The binder, a nanobody, covers a helix, the adjoining strand and a nearby loop on a stress-response A/B barrel domain-containing protein from Alcaligenaceae. All structures and effects described here come from computational prediction, not measurement.

Target sequence: MFRHIVMLSFHHPLPPGDHDEIVRMCQTIQNELAGVLELRFVTNSSDRAHSYTHAFVADFVDAAAHDEYQQAPAHLPLKQKISTLARQLIVLDYEA

Starting nanobody: EVQLVESGGGLVQAGGSLRLSCVASGITIRNSDLAWYRQPPGNERDWVATIFDTYTFYADSVKGRFTVSRDNAKNTLYLQMNSLEPEDTATYYCWDLDNGIWGQGTLVTVSS

Predicted structure:
Amino acid sequence: MFRHIVMLSFHHPLPPGDHDEIVRMCQTIQNELAGVLELRFVTNSSDRAHSYTHAFVADFVDAAAHDEYQQAPAHLPLKQKISTLARQLIVLDYEA
Amino acid sequence: EVQLVESGGGLVQAGGSLRLSCVASGITIRNSDLAWYRQPPGNERDWVATIFDTYTFYADSVKGRFTVSRDNAKNTLYLQMNSLEPEDTATYYCWDLDNGIWGQGTLVTVSS
């Protein structure tokens, strides 16, 4: 299993409508790509979050499934939306 | 080490054109998802344009006037800015979405 975690900060506080749209995009990707075991968009509830208010937490069957996800057309709407909103991101990838 | 360096900014009159460059090192932009942002004086950074592979996307305020492109042989991202307006005055940054890396910025000033 390959795990992909993306911690994000945004230029502006994320509006509820954008939050909900991102959640729907995650569900669509998970439904369309069999190698995606789970893809979640979560709020960071830690008081040590600094500016990283949200995260993607994703589990893939293996590293090849993660590579497929990165290039998949189903991923493109999510990438576009994040590119317009995100200020910074930090990525953690590992095999579990 | 991954670095992005913007250039091509300067002073231009309204209605004029500029082309900004963002030269990447430590990565190959062919495989990178890239964006342009701008920060007007006294304001926060705003999204301008994004390029994924051959797909391009633009903020409504620049659509039809700005074009993002890349030259993989030169490892360079471009922003062609036409019909410039005083409201386009800002420091322009390139952003590597995949690596979370910002450039240092290049200043564009559009005089009326």

Numbering is sequential along each chain, without antibody conventions. Every replacement is made in the binder's best design so far, initially the starting nanobody.

## Candidate 1

Problem: How do Asp33Gln in CDR1 and Tyr55Asp in CDR2 affect the bound state?

Solution: It is predicted to be destabilised. Originally Asp33 forms a salt bridge with target Lys79, and Tyr55 rests against target Leu76. The variant cannot be placed reliably, and either replacement could be responsible.

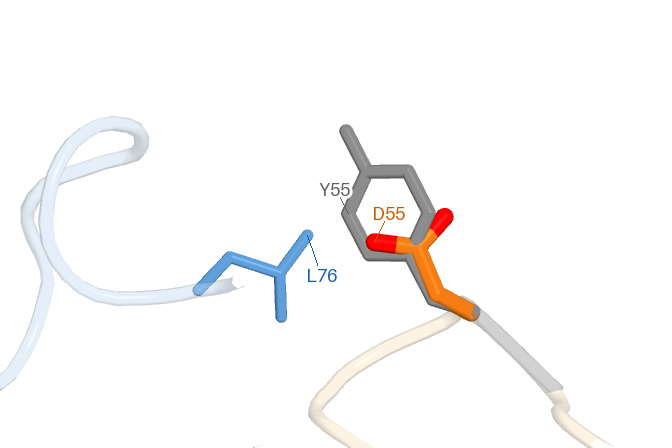
Tyr55Asp, overlaid on the earlier pose near target Leu76, with the old side chain gray, the new orange and target residues blue. Here and below, any dashes link polar atoms that lie close in one sampled model; a bond that most other predictions lack is treated as absent in the text.

## Candidate 2

Problem: Does Asp33Glu strengthen binding?

Solution: No, predicted binding weakens, and the pose becomes uncertain. Glutamate keeps the charge but is longer, so pairing with target Lys79 may depend on aspartate's reach.

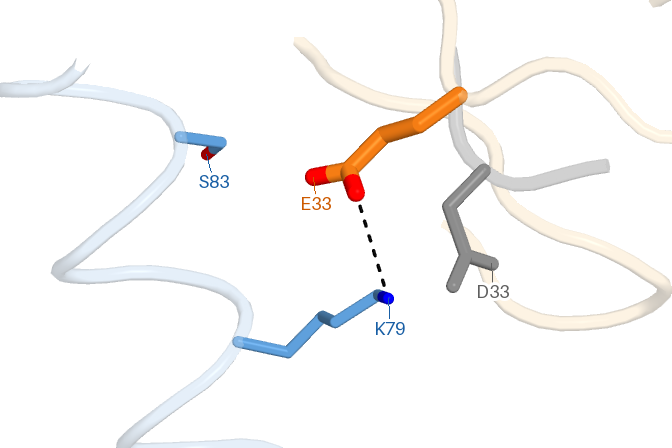
Asp33Glu beside target Lys79 and Ser83.

## Candidate 3

Problem: Is binding diminished by Tyr55Asp alone?

Solution: No, it is predicted to be about the same. Aspartate only grazes target Leu76, while binder Trp95 gains contact with target Ala86. The tyrosine seems dispensable, which points to Asp33Gln as the problem in candidate 1.

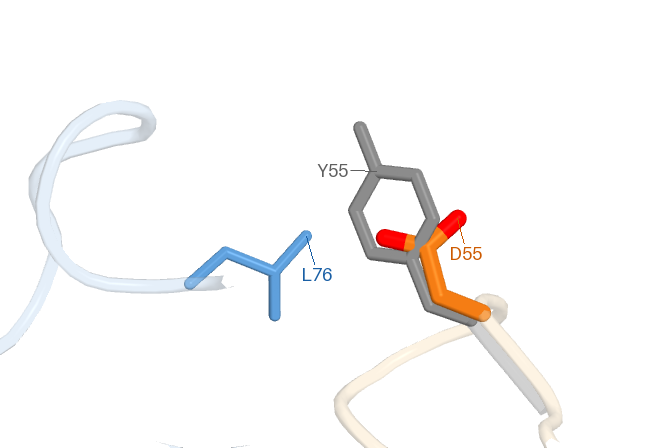
Tyr55Asp beside target Leu76.

## Candidate 4

Problem: What do Asp33Asn and Phe52Val do to the complex?

Solution: The modelled complex is less stable, with no dependable pose. Asparagine removes the charge facing target Lys79. Valine shrinks a CDR2 side chain that spanned target Leu76, Lys79, Gln80 and Ser83. Either loss could matter.

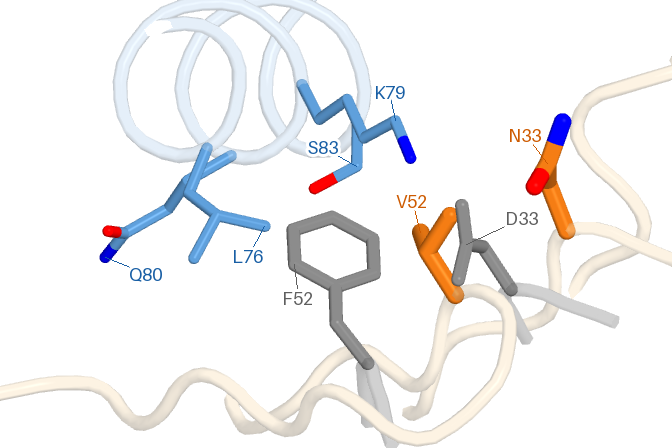
Phe52Val and Asp33Asn with target Leu76, Lys79, Gln80 and Ser83.

## Candidate 5

Problem: Do Arg30Ser in CDR1 and Asp98Glu in CDR3 tighten binding?

Solution: No, predicted binding roughly matches the starting design's, which remains the best so far. Neither residue at position 30 touches the target consistently. Asp98 only brushes target Leu89 and Val91, whereas Glu98 forms a salt bridge with target Lys79. Binder Leu97 shifts from target Ser83 to Lys79, so gains and losses may cancel.

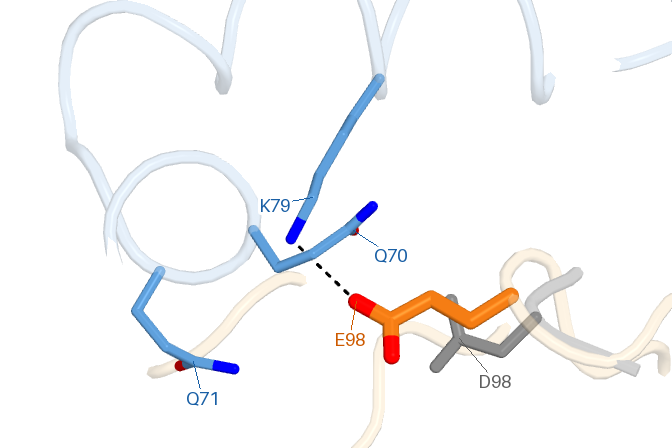
Asp98Glu with target Gln70, Gln71 and Lys79.

## Candidate 6

Problem: Does Leu97Met in CDR3 reduce binding?

Solution: No, predicted binding is greatly enhanced, and Met97 is carried forward. Both side chains sit against target Ser83, but now the backbone of binder Gly100 hydrogen-bonds to target Gln88, and binder Trp95 reaches target Ala86. Flexible, unbranched methionine may let the loop settle better.

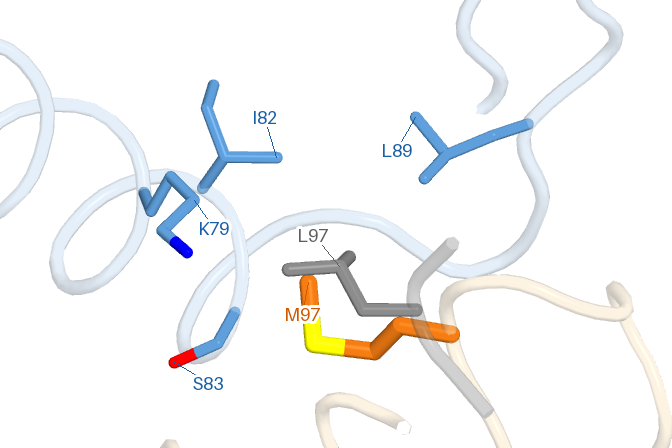
Leu97Met with target Lys79, Ile82, Ser83 and Leu89.

## Candidate 7

Problem: How does the bound state respond to Asp98Glu with Gly100Met?

Solution: It is strongly destabilised in the prediction. Position 98 makes no lasting contact before or after. Met100 lies against target Leu89, but the hydrogen bond to target Gln88 goes, as does binder Trp102's bond to the target Arg87 backbone. Bulk at position 100 may displace the loop, though its effect is not isolated.

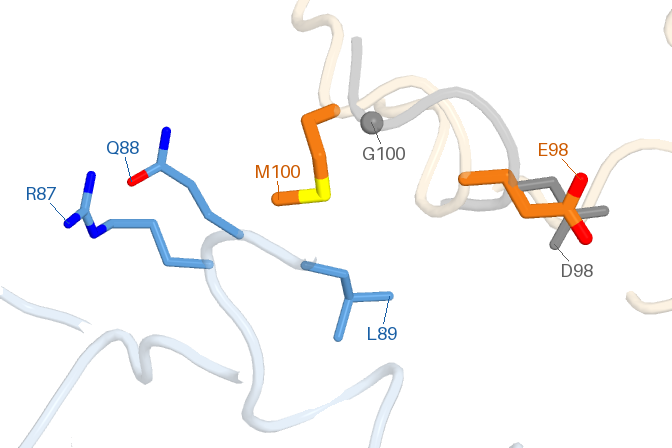
Gly100Met and Asp98Glu with target Arg87, Gln88 and Leu89.

## Candidate 8

Problem: Does Thr50Val in CDR2 give stronger binding?

Solution: No, computed binding weakens sharply. Valine has threonine's shape and still touches target Ser83, but lacks the hydroxyl that hydrogen-bonds to it. Binder Glu44 also loses its bond to target His12, and binder Trp102 leaves target His11. The hydroxyl probably helps position the whole interface.

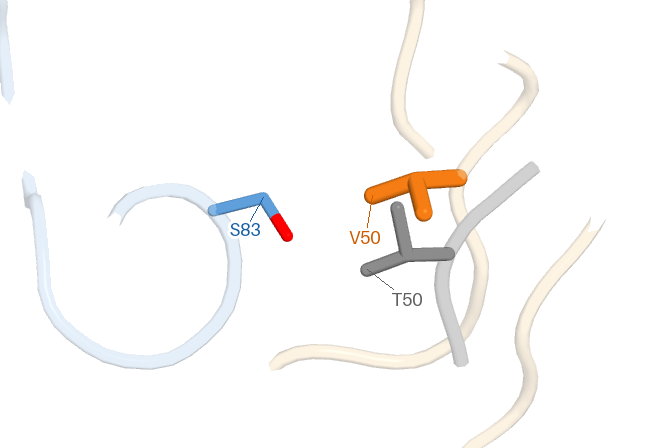
Thr50Val beside target Ser83.

## Candidate 9

Problem: Is binding lessened by Phe57Thr in CDR2 with Met97Leu?

Solution: Yes, predicted binding is much diminished. Phe57 covers target Leu76 and Gln80, while threonine contacts only Gln80, adding a hydrogen bond. Leu97 touches target Lys79 as well as Ser83, and binder Asp98 pairs with Lys79, but binder Gly100 loses its bond to target Gln88. Undoing candidate 6 plausibly contributes, leaving threonine's share unclear.

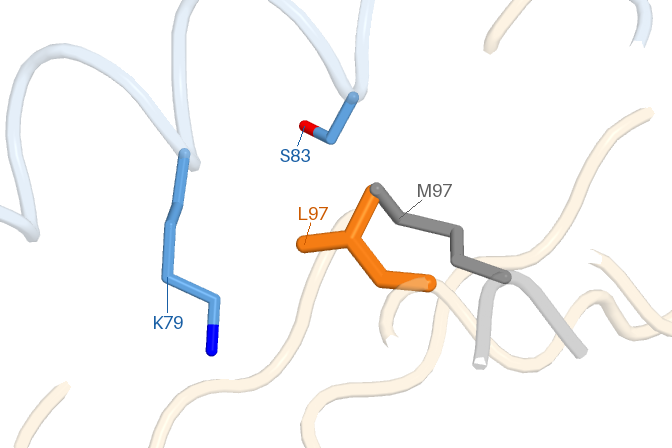
Met97Leu with target Lys79 and Ser83.

## Candidate 10

Problem: What is the impact of Phe57Asn with Met97Ser?

Solution: The predicted complex is far less stable, and its arrangement is uncertain. Small polar groups replace hydrophobic ones that lay against target Leu76, Gln80 and Ser83. Lost packing is a likely cause, at either position or both.

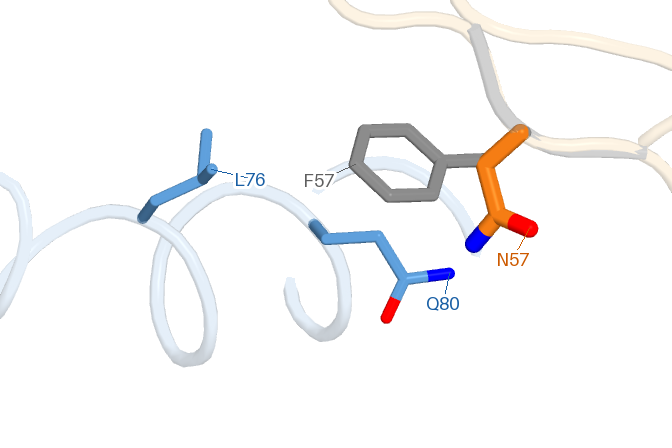
Phe57Asn, overlaid on the earlier pose, with target Leu76 and Gln80.

## Candidate 11

Problem: Does Gly100Ser improve binding?

Solution: Yes, stronger binding is predicted, and Ser100 joins Met97 in the best design so far. Glycine offers only a backbone hydrogen bond to target Gln88. Serine bonds to Gln88 and to the backbone of target Leu89, and also nestles against that leucine. A small hydroxyl-bearing side chain seems suited to the strand's exposed polar groups.

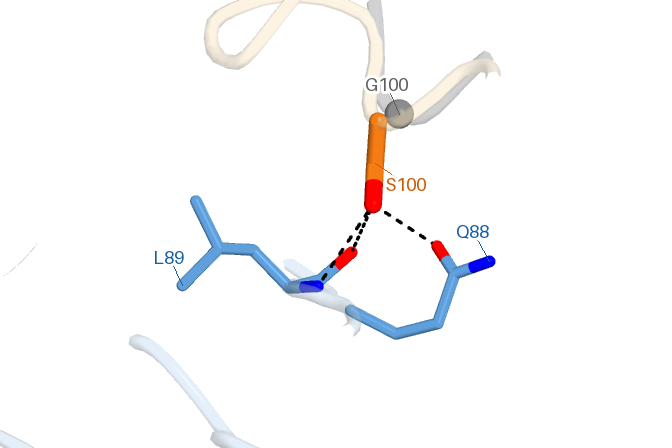
Gly100Ser with target Gln88 and Leu89.

## Candidate 12

Problem: Does binding suffer with Thr50Leu and Phe57Ser?

Solution: Yes, it falls steeply in the prediction, and no pose is convincing. Leucine removes the hydroxyl that bonds to target Ser83, and serine removes the ring over target Leu76 and Gln80. This fits candidate 8, although the two effects cannot be separated.

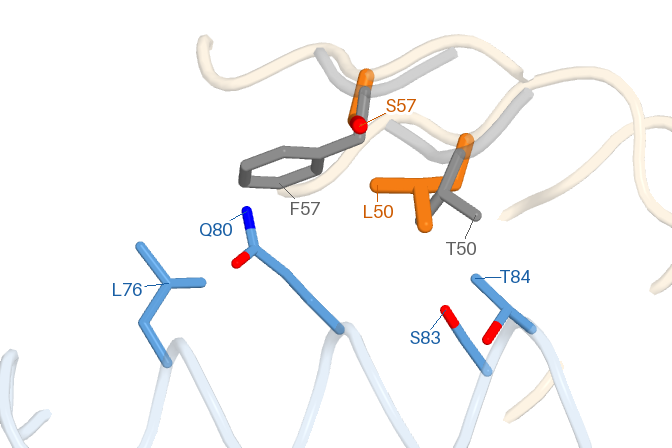
Thr50Leu and Phe57Ser with target Leu76, Gln80, Ser83 and Thr84.

## Candidate 13

Problem: How does Trp95Asp in CDR3 affect the bound state?

Solution: Heavy destabilisation is predicted, with no reliable placement. Tryptophan spreads across target Ala86, Arg87 and Leu89. Aspartate might seem a partner for the arginine, but it probably leaves this broad patch uncovered.

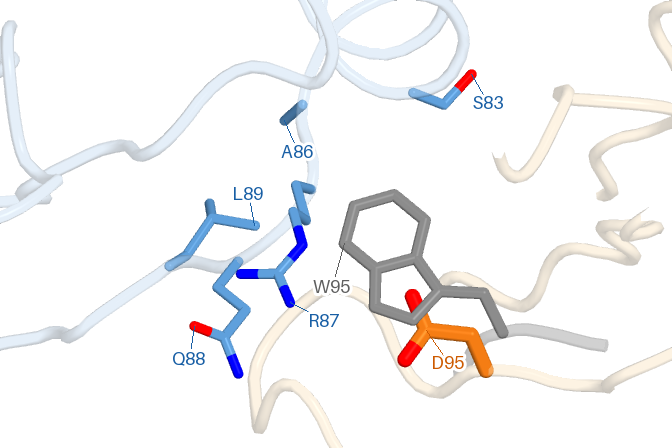
Trp95Asp with target Ser83 and Ala86 through Leu89.

## Candidate 14

Problem: Does Trp95Glu bring stronger binding?

Solution: No, modelled binding is again far weaker and the pose unresolved. Extra reach toward target Arg87 does not help, suggesting that a negative charge cannot replace the large ring.

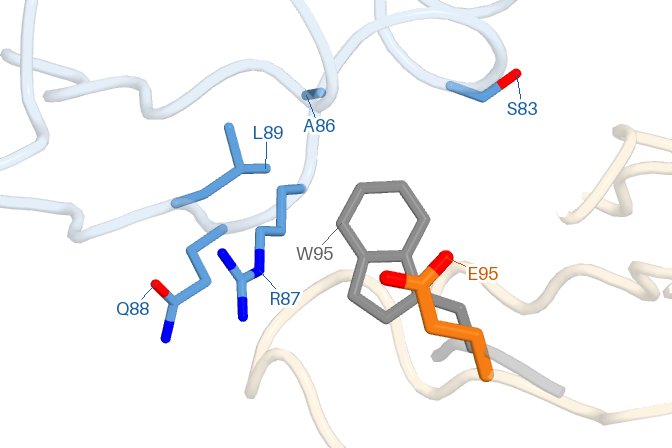
Trp95Glu with target Ser83 and Ala86 through Leu89.

## Candidate 15

Problem: Is binding diminished by Met97Thr?

Solution: Yes, severely in the prediction, which yields no trustworthy pose. Short, branched and polar, threonine probably cannot fill methionine's space beside target Ser83.

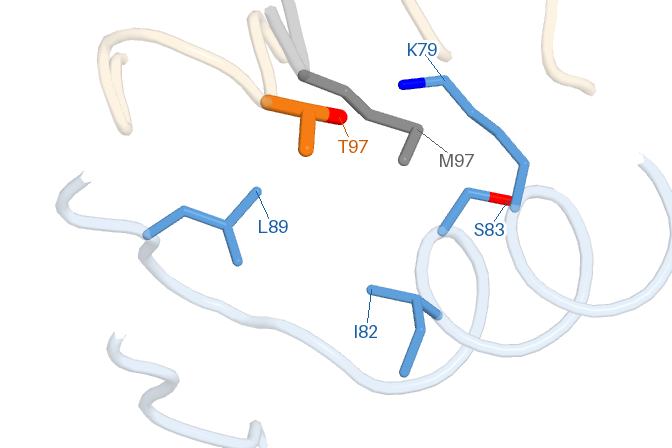
Met97Thr with target Lys79, Ile82, Ser83 and Leu89.

## Candidate 16

Problem: What do Phe52Leu and Asp98Ser do to the bound state?

Solution: It is predicted to be stabilised, and both replacements are kept. Leu52 retains phenylalanine's contacts with target Leu76, Lys79 and Gln80 but gives up Ser83, which binder Trp95 now touches. Neither Asp98 nor Ser98 engages the target steadily. Packing may be better shared, but neither replacement can be credited alone.

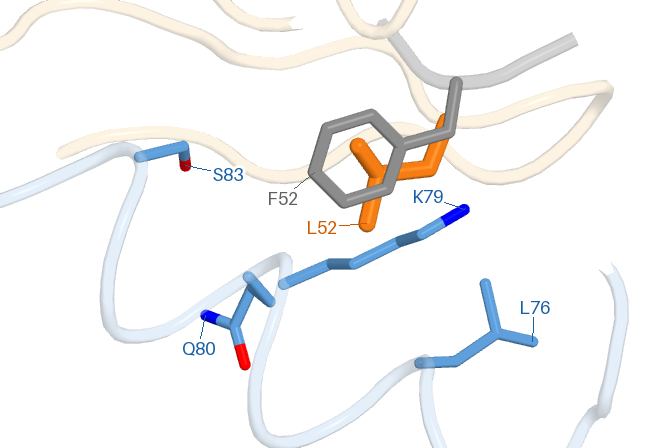
Phe52Leu with target Leu76, Lys79, Gln80 and Ser83.

## Candidate 17

Problem: Does Met97Phe strengthen binding?

Solution: No, expected binding drops greatly. Methionine here contacts target Lys79, Ile82 and Ser83. Phenylalanine trades Lys79 for target Leu89, which binder Trp95 no longer touches. The rigid ring may crowd the tryptophan, so hydrophobicity alone seems insufficient.

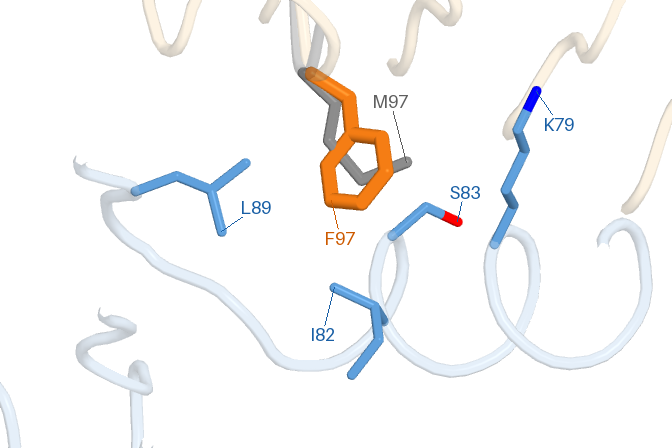
Met97Phe with target Lys79, Ile82, Ser83 and Leu89.

## Candidate 18

Problem: Does Tyr55His weaken binding?

Solution: No, predicted binding is essentially undiminished, and the best design so far stands. Either ring rests on target Leu76. Binder Tyr37 loses a hydrogen bond to the target Thr84 backbone, and binder Trp95 leaves target Arg87, at little apparent cost.

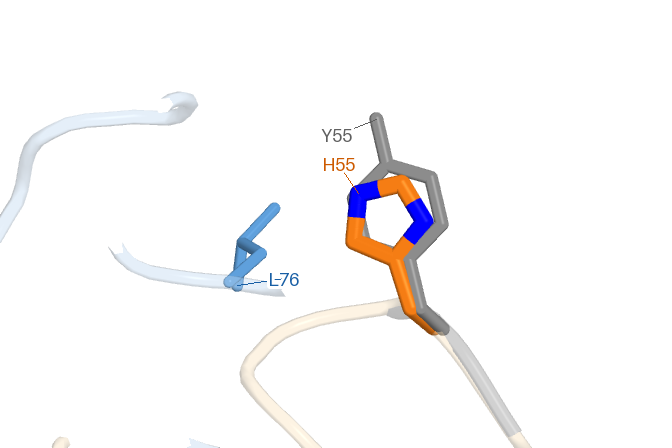
Tyr55His beside target Leu76.

## What this target wants

The best design overall is candidate 16, carrying Phe52Leu, Leu97Met, Asp98Ser and Gly100Ser. It is predicted to bind far better than the start, with a confidently modelled interface.

Final nanobody: EVQLVESGGGLVQAGGSLRLSCVASGITIRNSDLAWYRQPPGNERDWVATILDTYTFYADSVKGRFTVSRDNAKNTLYLQMNSLEPEDTATYYCWDMSNSIWGQGTLVTVSS

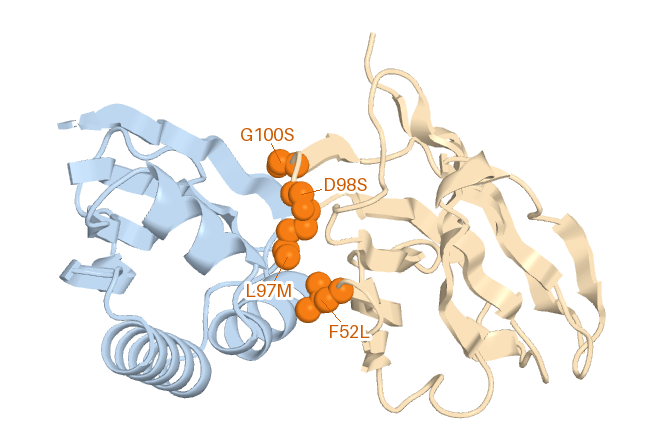
The final complex, with the target pale blue, the binder pale orange and side chains that differ from the start as orange spheres.

Along the target helix, the predictions favor a short acid, binder Asp33, opposite Lys79 and a hydroxyl, binder Thr50, opposite Ser83. They favor flexible, hydrophobic Met97 against target Lys79, Ile82 and Ser83. Binder Leu52 and Phe57 supply further packing, though neither position is tested alone.

Toward the strand, they favor the large ring of binder Trp95 over target Ala86, Arg87 and Leu89, and small, polar Ser100 bonding to target Gln88 and Leu89. The binder's framework residues Tyr37, Glu44, Arg45, Trp47 and Trp102 complete the interface, largely around target His11, His12, Thr84 and Arg87, but are never varied.

Binder positions 30, 55 and 98 appear more tolerant. The predictions argue against lengthening or neutralising Asp33, removing Thr50's hydroxyl, putting an acid at 95, exchanging Met97 for a branched or aromatic residue and, less certainly, adding bulk at 100.